# Shaping a nanobody against a phosphopantetheine-binding protein

The target is a bacterial phosphopantetheine-binding protein. The site of interest is a largely helical surface with an adjoining loop, where leucines and a phenylalanine lie among polar and acidic residues.

Target sequence: MNDTPASSTLLAIKNIVARIKRKPELAHSLADTADLIDEVGLDSLEMLQFMLELEESLNILIDFDRLEFSSLRSIQQLAGLLDTMPRRMPATGAV

Starting nanobody, a VHH of 112 residues: EVQLVESGGGLVQAGGSLRLSCVASGIDVETAVLAWYRQPPGNERDWVATIYRTFKVYADSVKGRFTVSRDNAKNTLYLQMNSLEPEDTATYYCWDLRLEIWGQGTLVTVSS

Modelled complex:
């Protein structure tokens, strides 16, 4: 069986892109190396929405100084970078 | 309880520069998604720029001339406007995307 596990981060990226572009088929048709700039074509506001939804979906705080333009040209590379970002949790008092 | 107060508007000659301020209370500009909009006389509000932490985006019409920034210690959002033209004449508003709250606006008039 050719079981190549996709990261949960990569799946989140695809689902969010599909939602932002209002093209549900993108959630499963996007290549793991899809280019968000030239292939998908996120404009400036769509890119902001994408980043906000990523932080909410993944419960992370994106360090935008660490985002390289090249990572936006491969959602697999972006997913790997996002996996290194700190998880943002409000204080809840729970252990 | 959240309040956004813009200031720094005024009359400026074409080619000049102006810096607008938006002092926030009840929110933390460090973590807020904040934007500048402008409303030219007799027109609808147009998006100008948005900042979220270090992430900044600009409308094509102002890219390269305007810079959004903030000072977390003063809880203040800024819009630096350079190379101003008469078409930049508008009331400028600060806006919080998550709370959908507007400031009262500050008028910028660019004369030729």
């Amino acid at each position: 069986m050719n079981d190549t596990p996709a990261s949960s981060t990569l799946l989140a990226i695809k689902n969010i892109v599909a939602r932002i572009k209002r093209k549900p088929e993108l959630a499963h048709s996007l290549a793991d190396t899809a280019d968000l700039i030239d292939e998908v074509g996120l404009d400036s506001l769509e890119m902001l929405q994408f980043m906000l939804e990523l932080e909410e979906s993944l419960n992370i705080l994106i360090d935008f100084d660490r985002l390289e333009f090249s990572s936006l040209r491969s959602i697999q590379q972006l997913a790997g970078l996002l996996d290194t970002m700190p998880r943002r949790m409000p204080a809840t008092g729970a252990v | 309880e959240v309040q956004l107060v813009e200031s720094g508007g005024g009359l400026v000659q074409a080619g000049g520069s102006l810096r607008l301020s938006c002092v926030a209370s009840g929110i933390d500009v460090e973590t807020a998604v904040l934007a500048w909009y402008r409303q030219p006389p007799g027109n609808e509000r147009d998006w100008v720029a948005t900042i979220y932490r270090t992430f900044k985006v600009y409308a094509d019409s102002v890219k390269g001339r305007f810079t959004v920034s903030r000072d977390n210690a003063k809880n203040t959002l800024y819009l630096q406007m350079n190379s101003l033209e008469p078409e930049d004449t508008a009331t400028y508003y600060c806006w919080d995307l998550r709370l959908e709250i507007w400031g009262q606006g500050t008028l910028v008039t660019v004369s030729s």

The structures here are computed, so every effect on binding is a prediction and not a measurement. Numbering runs sequentially along each chain, without an antibody numbering scheme. Each variant is compared with the parent, the best design up to that point.

## CDR2 and the target's loop

What does T54→K do in CDR2, where the binder's threonine only grazes target F64 and D65? Predicted affinity decreases sharply, and the variant has no reliable docked position. Lysine might have paired with D65, but its long side chain may be hard to accommodate here.

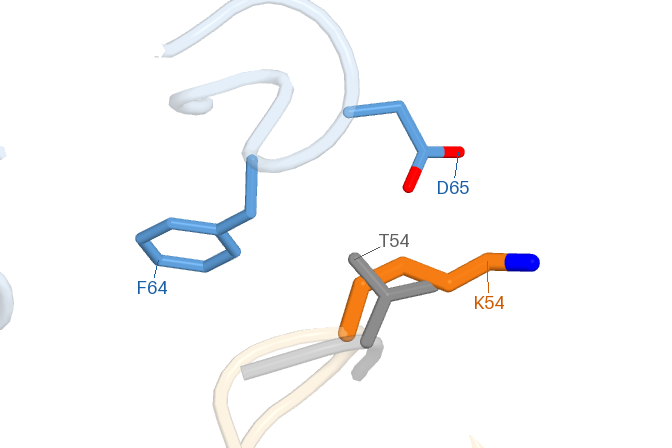
T54→K overlaid on the parent's pose near target F64 and D65, with the old side chain gray, the new one orange and target residues blue. Only one of the repeated predictions is pictured each time, with dashes for its possible hydrogen bonds; the description keeps to bonds found in a majority of the models.

How does F55→Y fare, given that the binder's phenylalanine rests against target M47, L48 and F64? Predicted affinity is essentially unchanged. Tyrosine keeps L48 and F64 but loses M47, and its hydroxyl finds no evident partner. The parent keeps F55.

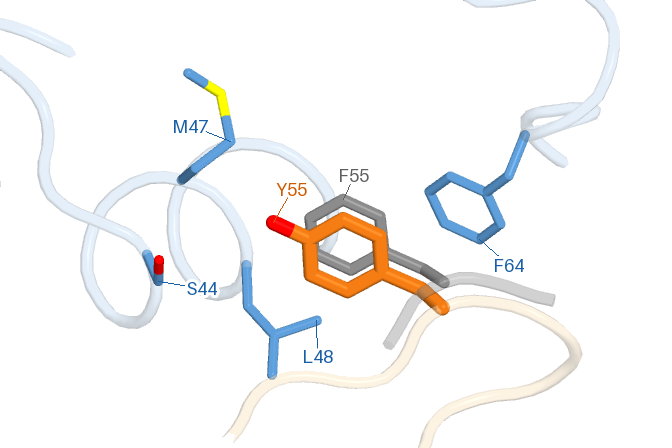
F55→Y with target S44, M47, L48 and F64.

What about R53→Y? The binder's arginine forms a salt bridge with target E55, hydrogen-bonds to the backbone of I62 and lies against L61 and F64. The substitution is expected to reduce affinity greatly, and no convincing complex emerges. Tyrosine offers nonpolar surface, but probably cannot replace a charged group that serves both an acid and the backbone.

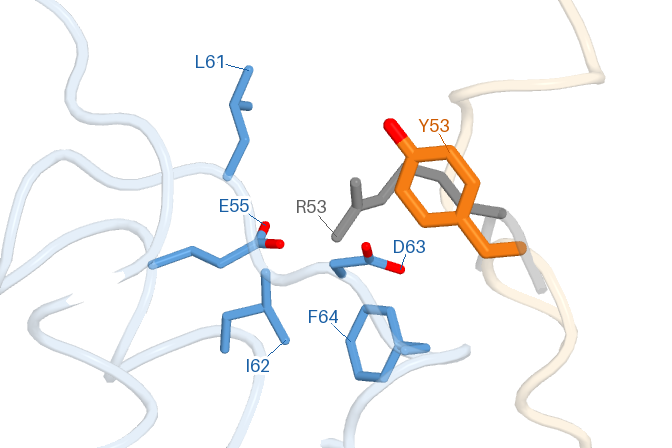
R53→Y with target E55, L61, I62, D63 and F64.

## CDR1, CDR3 and the helix face

Can V33→Q work in CDR1, where the binder's valine sits against target L52? Predicted affinity falls steeply, and the binding geometry becomes uncertain. A longer, polar side chain is likely a poor match for the leucine's hydrocarbon surface.

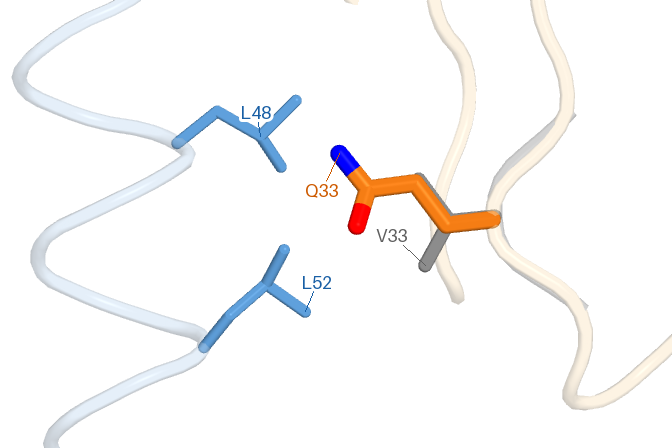
V33→Q overlaid on the parent's pose near target L48 and L52.

What happens with L97→K, at a CDR3 leucine that has no consistent contact with the target? This is expected to enhance affinity. The lysine hydrogen-bonds to target Q49 and lies along L52, suggesting that both its amino group and its hydrocarbon stem are useful. The K97 variant becomes the parent.

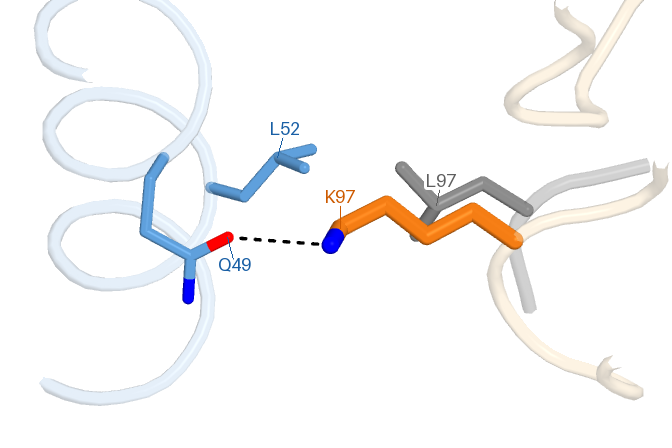
L97→K with target Q49 and L52.

Does T31→I matter, at a CDR1 threonine with no lasting hold on the target? Predicted affinity stays about level. Isoleucine makes no lasting contact either, so its added nonpolar surface apparently goes unused. T31 stays.

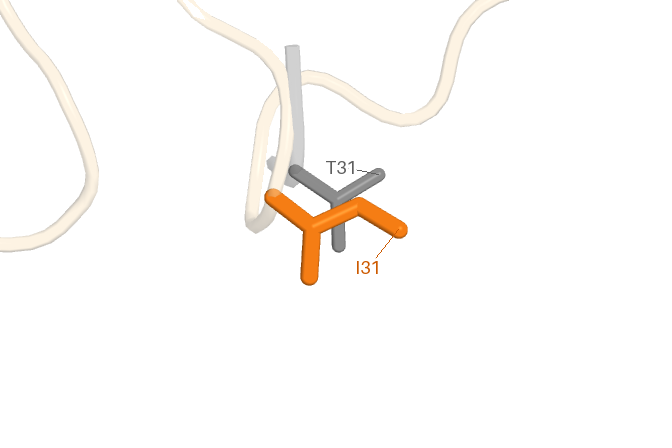
T31→I, with no target residue near enough to be drawn.

## Around target E55 and F64

What follows from R53→E, replacing the binder arginine that engages target E55, L61, I62 and F64? Predicted affinity decreases drastically, with no dependable pose. Glutamate would face E55 with the same charge and cannot donate a hydrogen bond to the backbone. Together with the tyrosine result, this suggests that the arginine is an anchor.

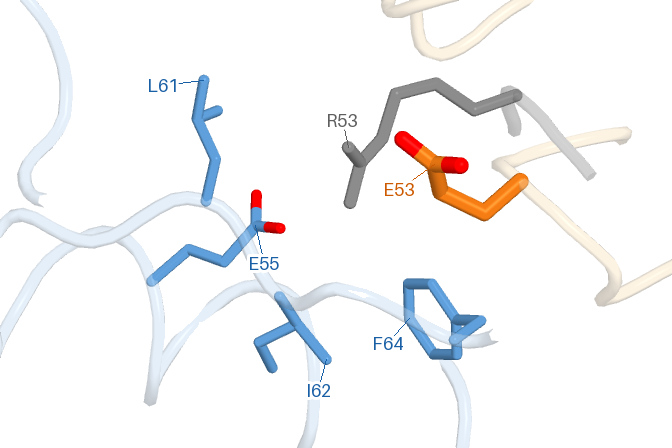
R53→E with target E55, L61, I62 and F64.

How about F55→L, which removes the binder's ring from target M47, L48 and F64? Predicted affinity increases, and L55 joins K97 in the parent. The leucine retains only F64, so the contacts do not explain the gain. A smaller side chain may simply let the surrounding surfaces settle together more comfortably.

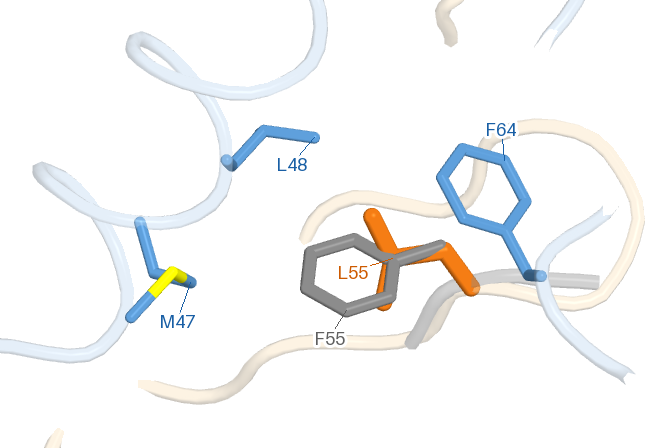
F55→L with target M47, L48 and F64.

What does Y52→W bring? The binder's tyrosine nestles against target L52, E55 and F64 and hydrogen-bonds to E55. The substitution is expected to reduce affinity substantially. Tryptophan keeps those neighbors and also reaches L48 and M51, but the hydrogen bond disappears. Broader packing seems not to compensate for the lost hydroxyl, and the larger ring may also crowd the site.

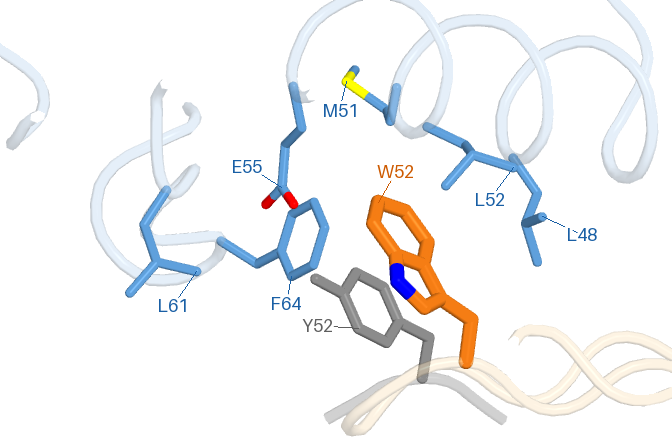
Y52→W with target L48, M51, L52, E55, L61 and F64.

## Beside target L52

What if K97→L restores the binder's original leucine, in place of the lysine touching target Q49 and L52? Predicted affinity drops markedly. Leucine only brushes L48 and makes neither of the lysine's contacts, which supports the value of K97 now that L55 is also present.

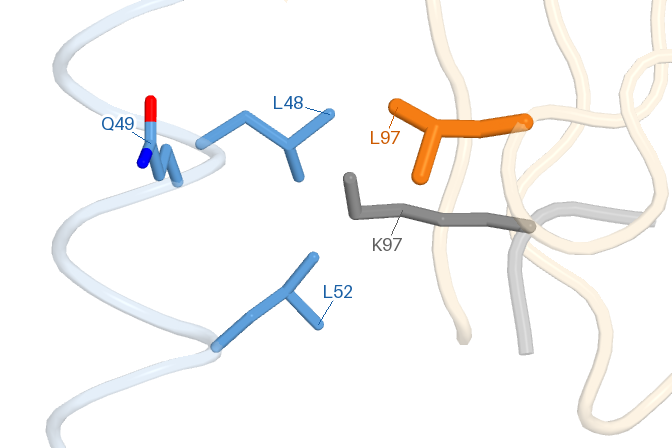
K97→L with target L48, Q49 and L52.

How does V33→T compare, swapping the binder valine on target L52 for a residue of similar shape? Predicted affinity decreases. Threonine scarcely meets L52, although binder L55 picks up target M51. Since threonine trades a methyl for a hydroxyl, this result and the glutamine both point to a preference for nonpolar surface.

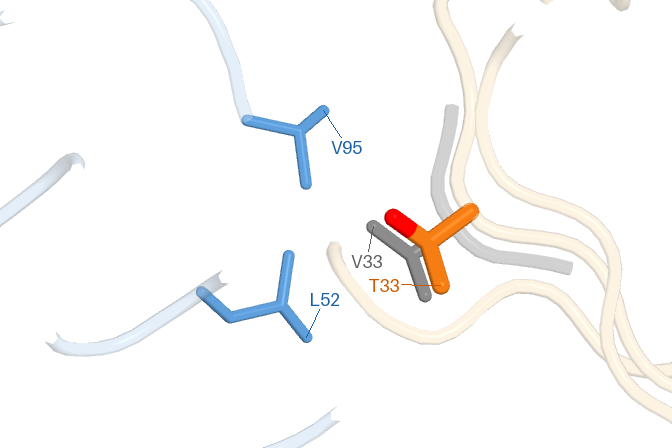
V33→T with target L52 and V95.

## Along the length of CDR2

Is there room for T54→W, where the binder's threonine skims target F64 and D65? It is expected to reduce affinity severely, and the nanobody cannot be placed with confidence. Like lysine, tryptophan may be too large for this spot.

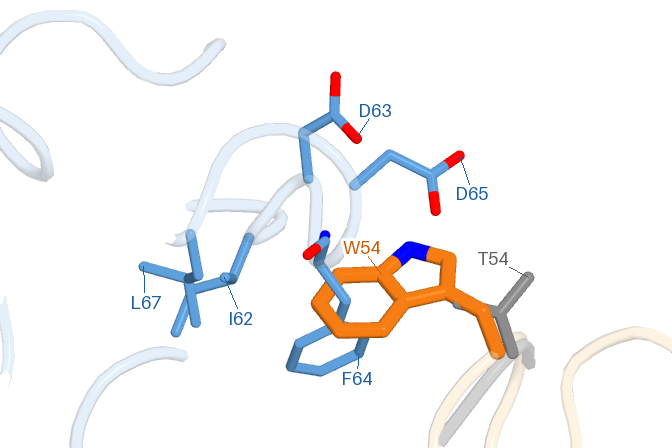
T54→W overlaid on the parent's pose near target I62, D63, F64, D65 and L67.

Is there room for T50→Y, where the binder's threonine leans on target L48? Predicted affinity increases. Tyrosine spans L45 as well as L48, plausibly covering hydrophobic surface beyond threonine's reach. Binder R98 also comes near target R88, a potentially repulsive pairing that does not cancel the gain. Y50 is carried forward with L55 and K97.

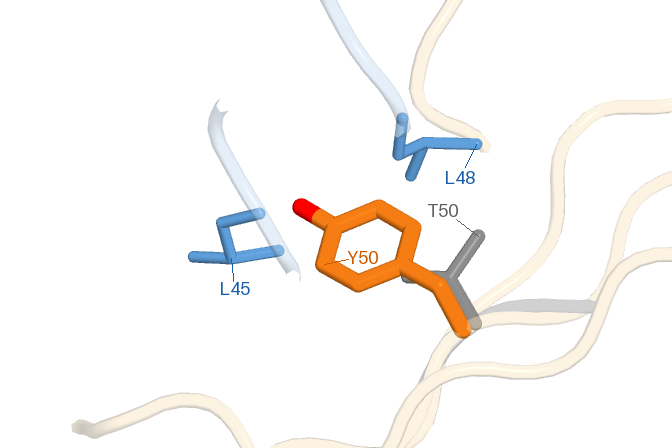
T50→Y with target L45 and L48.

With Y50 in place, what does T54→W do to the binder's light touch on target F64 and D65? Predicted affinity again plunges, leaving no credible pose. The tyrosine elsewhere in CDR2 evidently does not make tryptophan acceptable here.

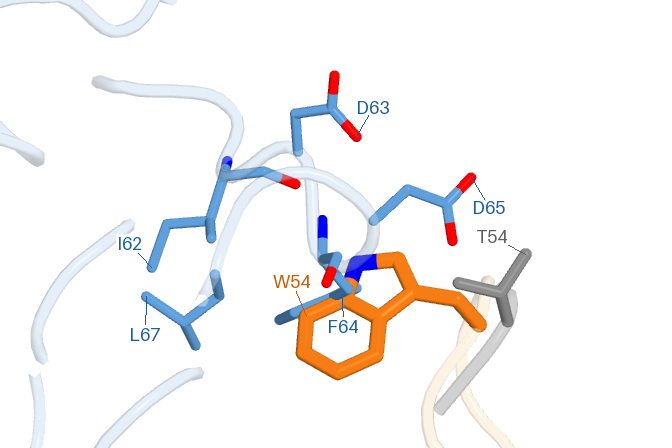
T54→W overlaid on the Y50 parent's pose near target I62, D63, F64, D65 and L67.

What comes of Y58→L, at a binder tyrosine that only just reaches target S44? Predicted affinity hardly moves, so Y58 is retained. Leucine has no steady contact, but its surroundings shift: binder V33 meets target L48, binder W47 meets target S44, and binder Y50 hydrogen-bonds to the S44 backbone. Binder R98 also moves away from target R88. These favorable-looking changes bring no clear net benefit.

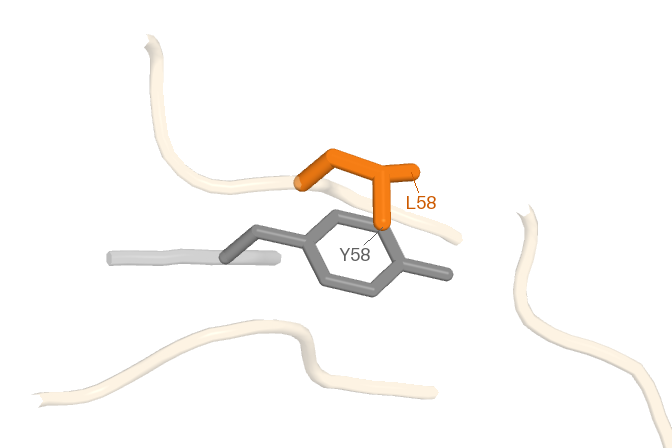
Y58→L, with no target residue close enough to be shown.

## Over target L45 and L48

What is the effect of Y50→P on the binder's coverage of target L45 and L48? Predicted affinity decreases steeply. Proline makes only glancing contact with the leucines. Binder V57 gains target L45, but binder K97 loses its hydrogen bond to target Q49. Proline is short and lacks a backbone NH, so it may both leave a gap and distort the strand.

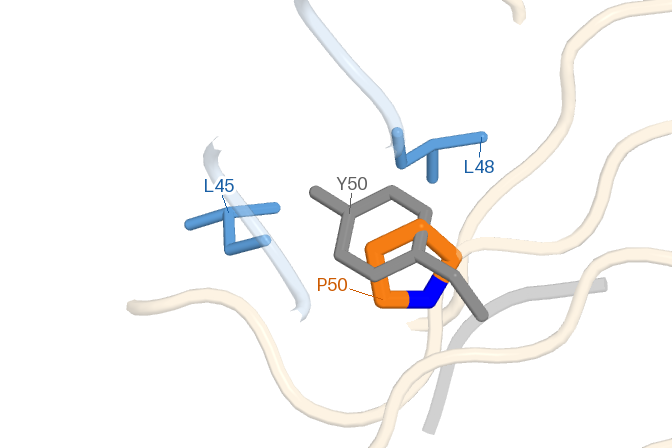
Y50→P with target L45 and L48.

And Y50→V, putting a branched side chain in place of the binder's ring over target L45 and L48? This is expected to reduce affinity, though less than proline. Valine reaches L48 but not L45, just as the original threonine did. Being nonpolar seems insufficient without the reach.

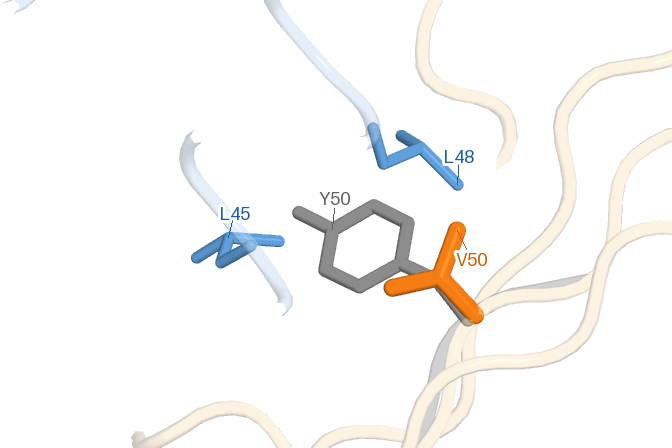
Y50→V with target L45 and L48.

## Near target D65 and Q49

How does T54→I play out, keeping the branching of the binder threonine that grazes target F64 and D65? Predicted affinity decreases greatly. Isoleucine does press against F64, but binder K97 loses its bond to target Q49, hinting at a shift across the interface. Every replacement tried here is larger and lacks the hydroxyl, so either threonine's size or its role in shaping the loop could be what matters.

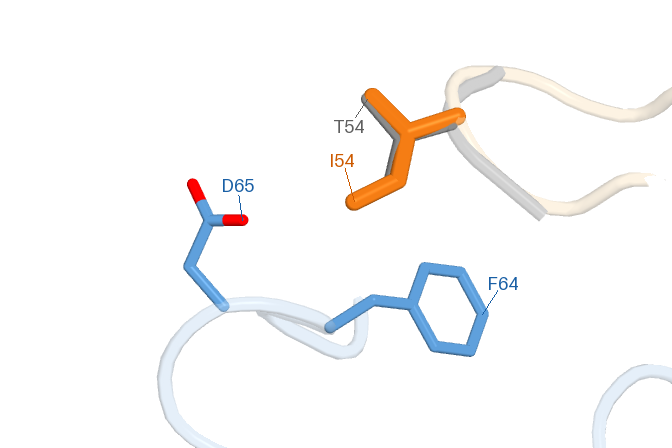
T54→I with target F64 and D65.

Can K97→N stand in for the binder lysine that bonds to target Q49 and lies along L52? It is expected to reduce affinity considerably. Asparagine makes no bond to Q49 and only faint contact with L52. It is polar but probably too short, while the leucine tried earlier has neither the length nor a hydrogen-bond donor in its side chain.

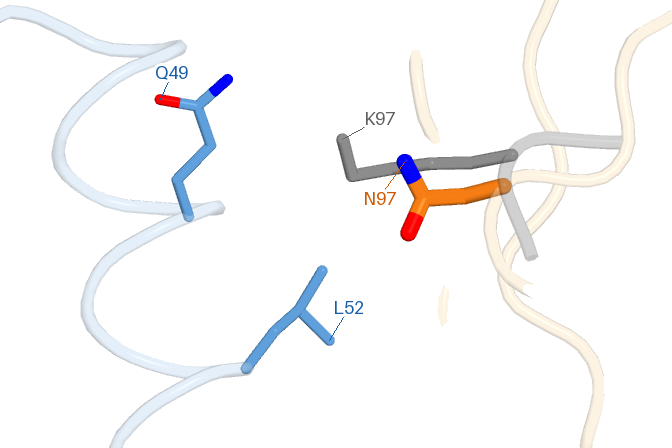
K97→N with target Q49 and L52.

## What this target wants

The best design carries T50→Y + F55→L + L97→K. Its predicted affinity is far higher than that of the starting nanobody, though confidence in the modeled interface is only moderate.

Final nanobody: EVQLVESGGGLVQAGGSLRLSCVASGIDVETAVLAWYRQPPGNERDWVAYIYRTLKVYADSVKGRFTVSRDNAKNTLYLQMNSLEPEDTATYYCWDKRLEIWGQGTLVTVSS

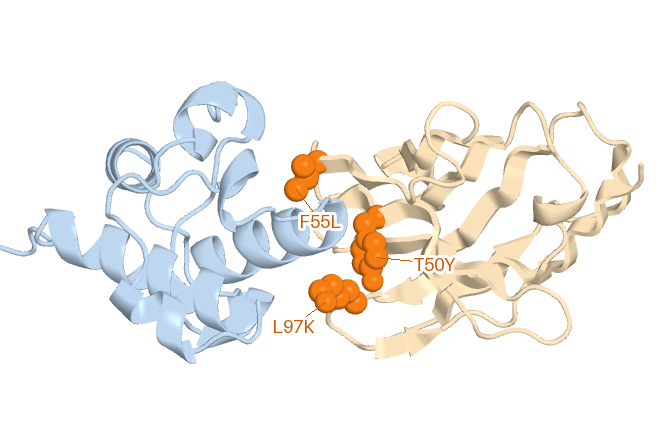
The whole final complex, with the target pale blue, the binder pale orange and side chains that differ from the start as orange spheres.

The predictions favor well-fitted nonpolar cover for the target's hydrophobic surface. That means a large ring at binder position 50, where tyrosine spans target L45 and L48, and a small nonpolar residue at 33, where valine meets target L52. At binder position 55, leucine is preferred to either ring tried and rests on target M51 and F64 in the final model. Binder W47 and V57, never varied, add packing against target L45 and against S44 and L48, respectively.

They also favor specific polar partners around that surface: binder Y52 with its hydroxyl on target E55, binder R53 bridging target E55 and the I62 backbone, and a long, hydrogen-bond-donating K97 on the binder reaching target Q49. Binder positions 31 and 58 appear tolerant, on the evidence of one substitution each.

The models argue against polar residues at binder position 33, short ones at 50 or 97, tryptophan at 52, replacing R53, and anything bulkier than threonine at 54, however little it seems to touch. On this target, a wider spread of contacts does not by itself mean higher predicted affinity.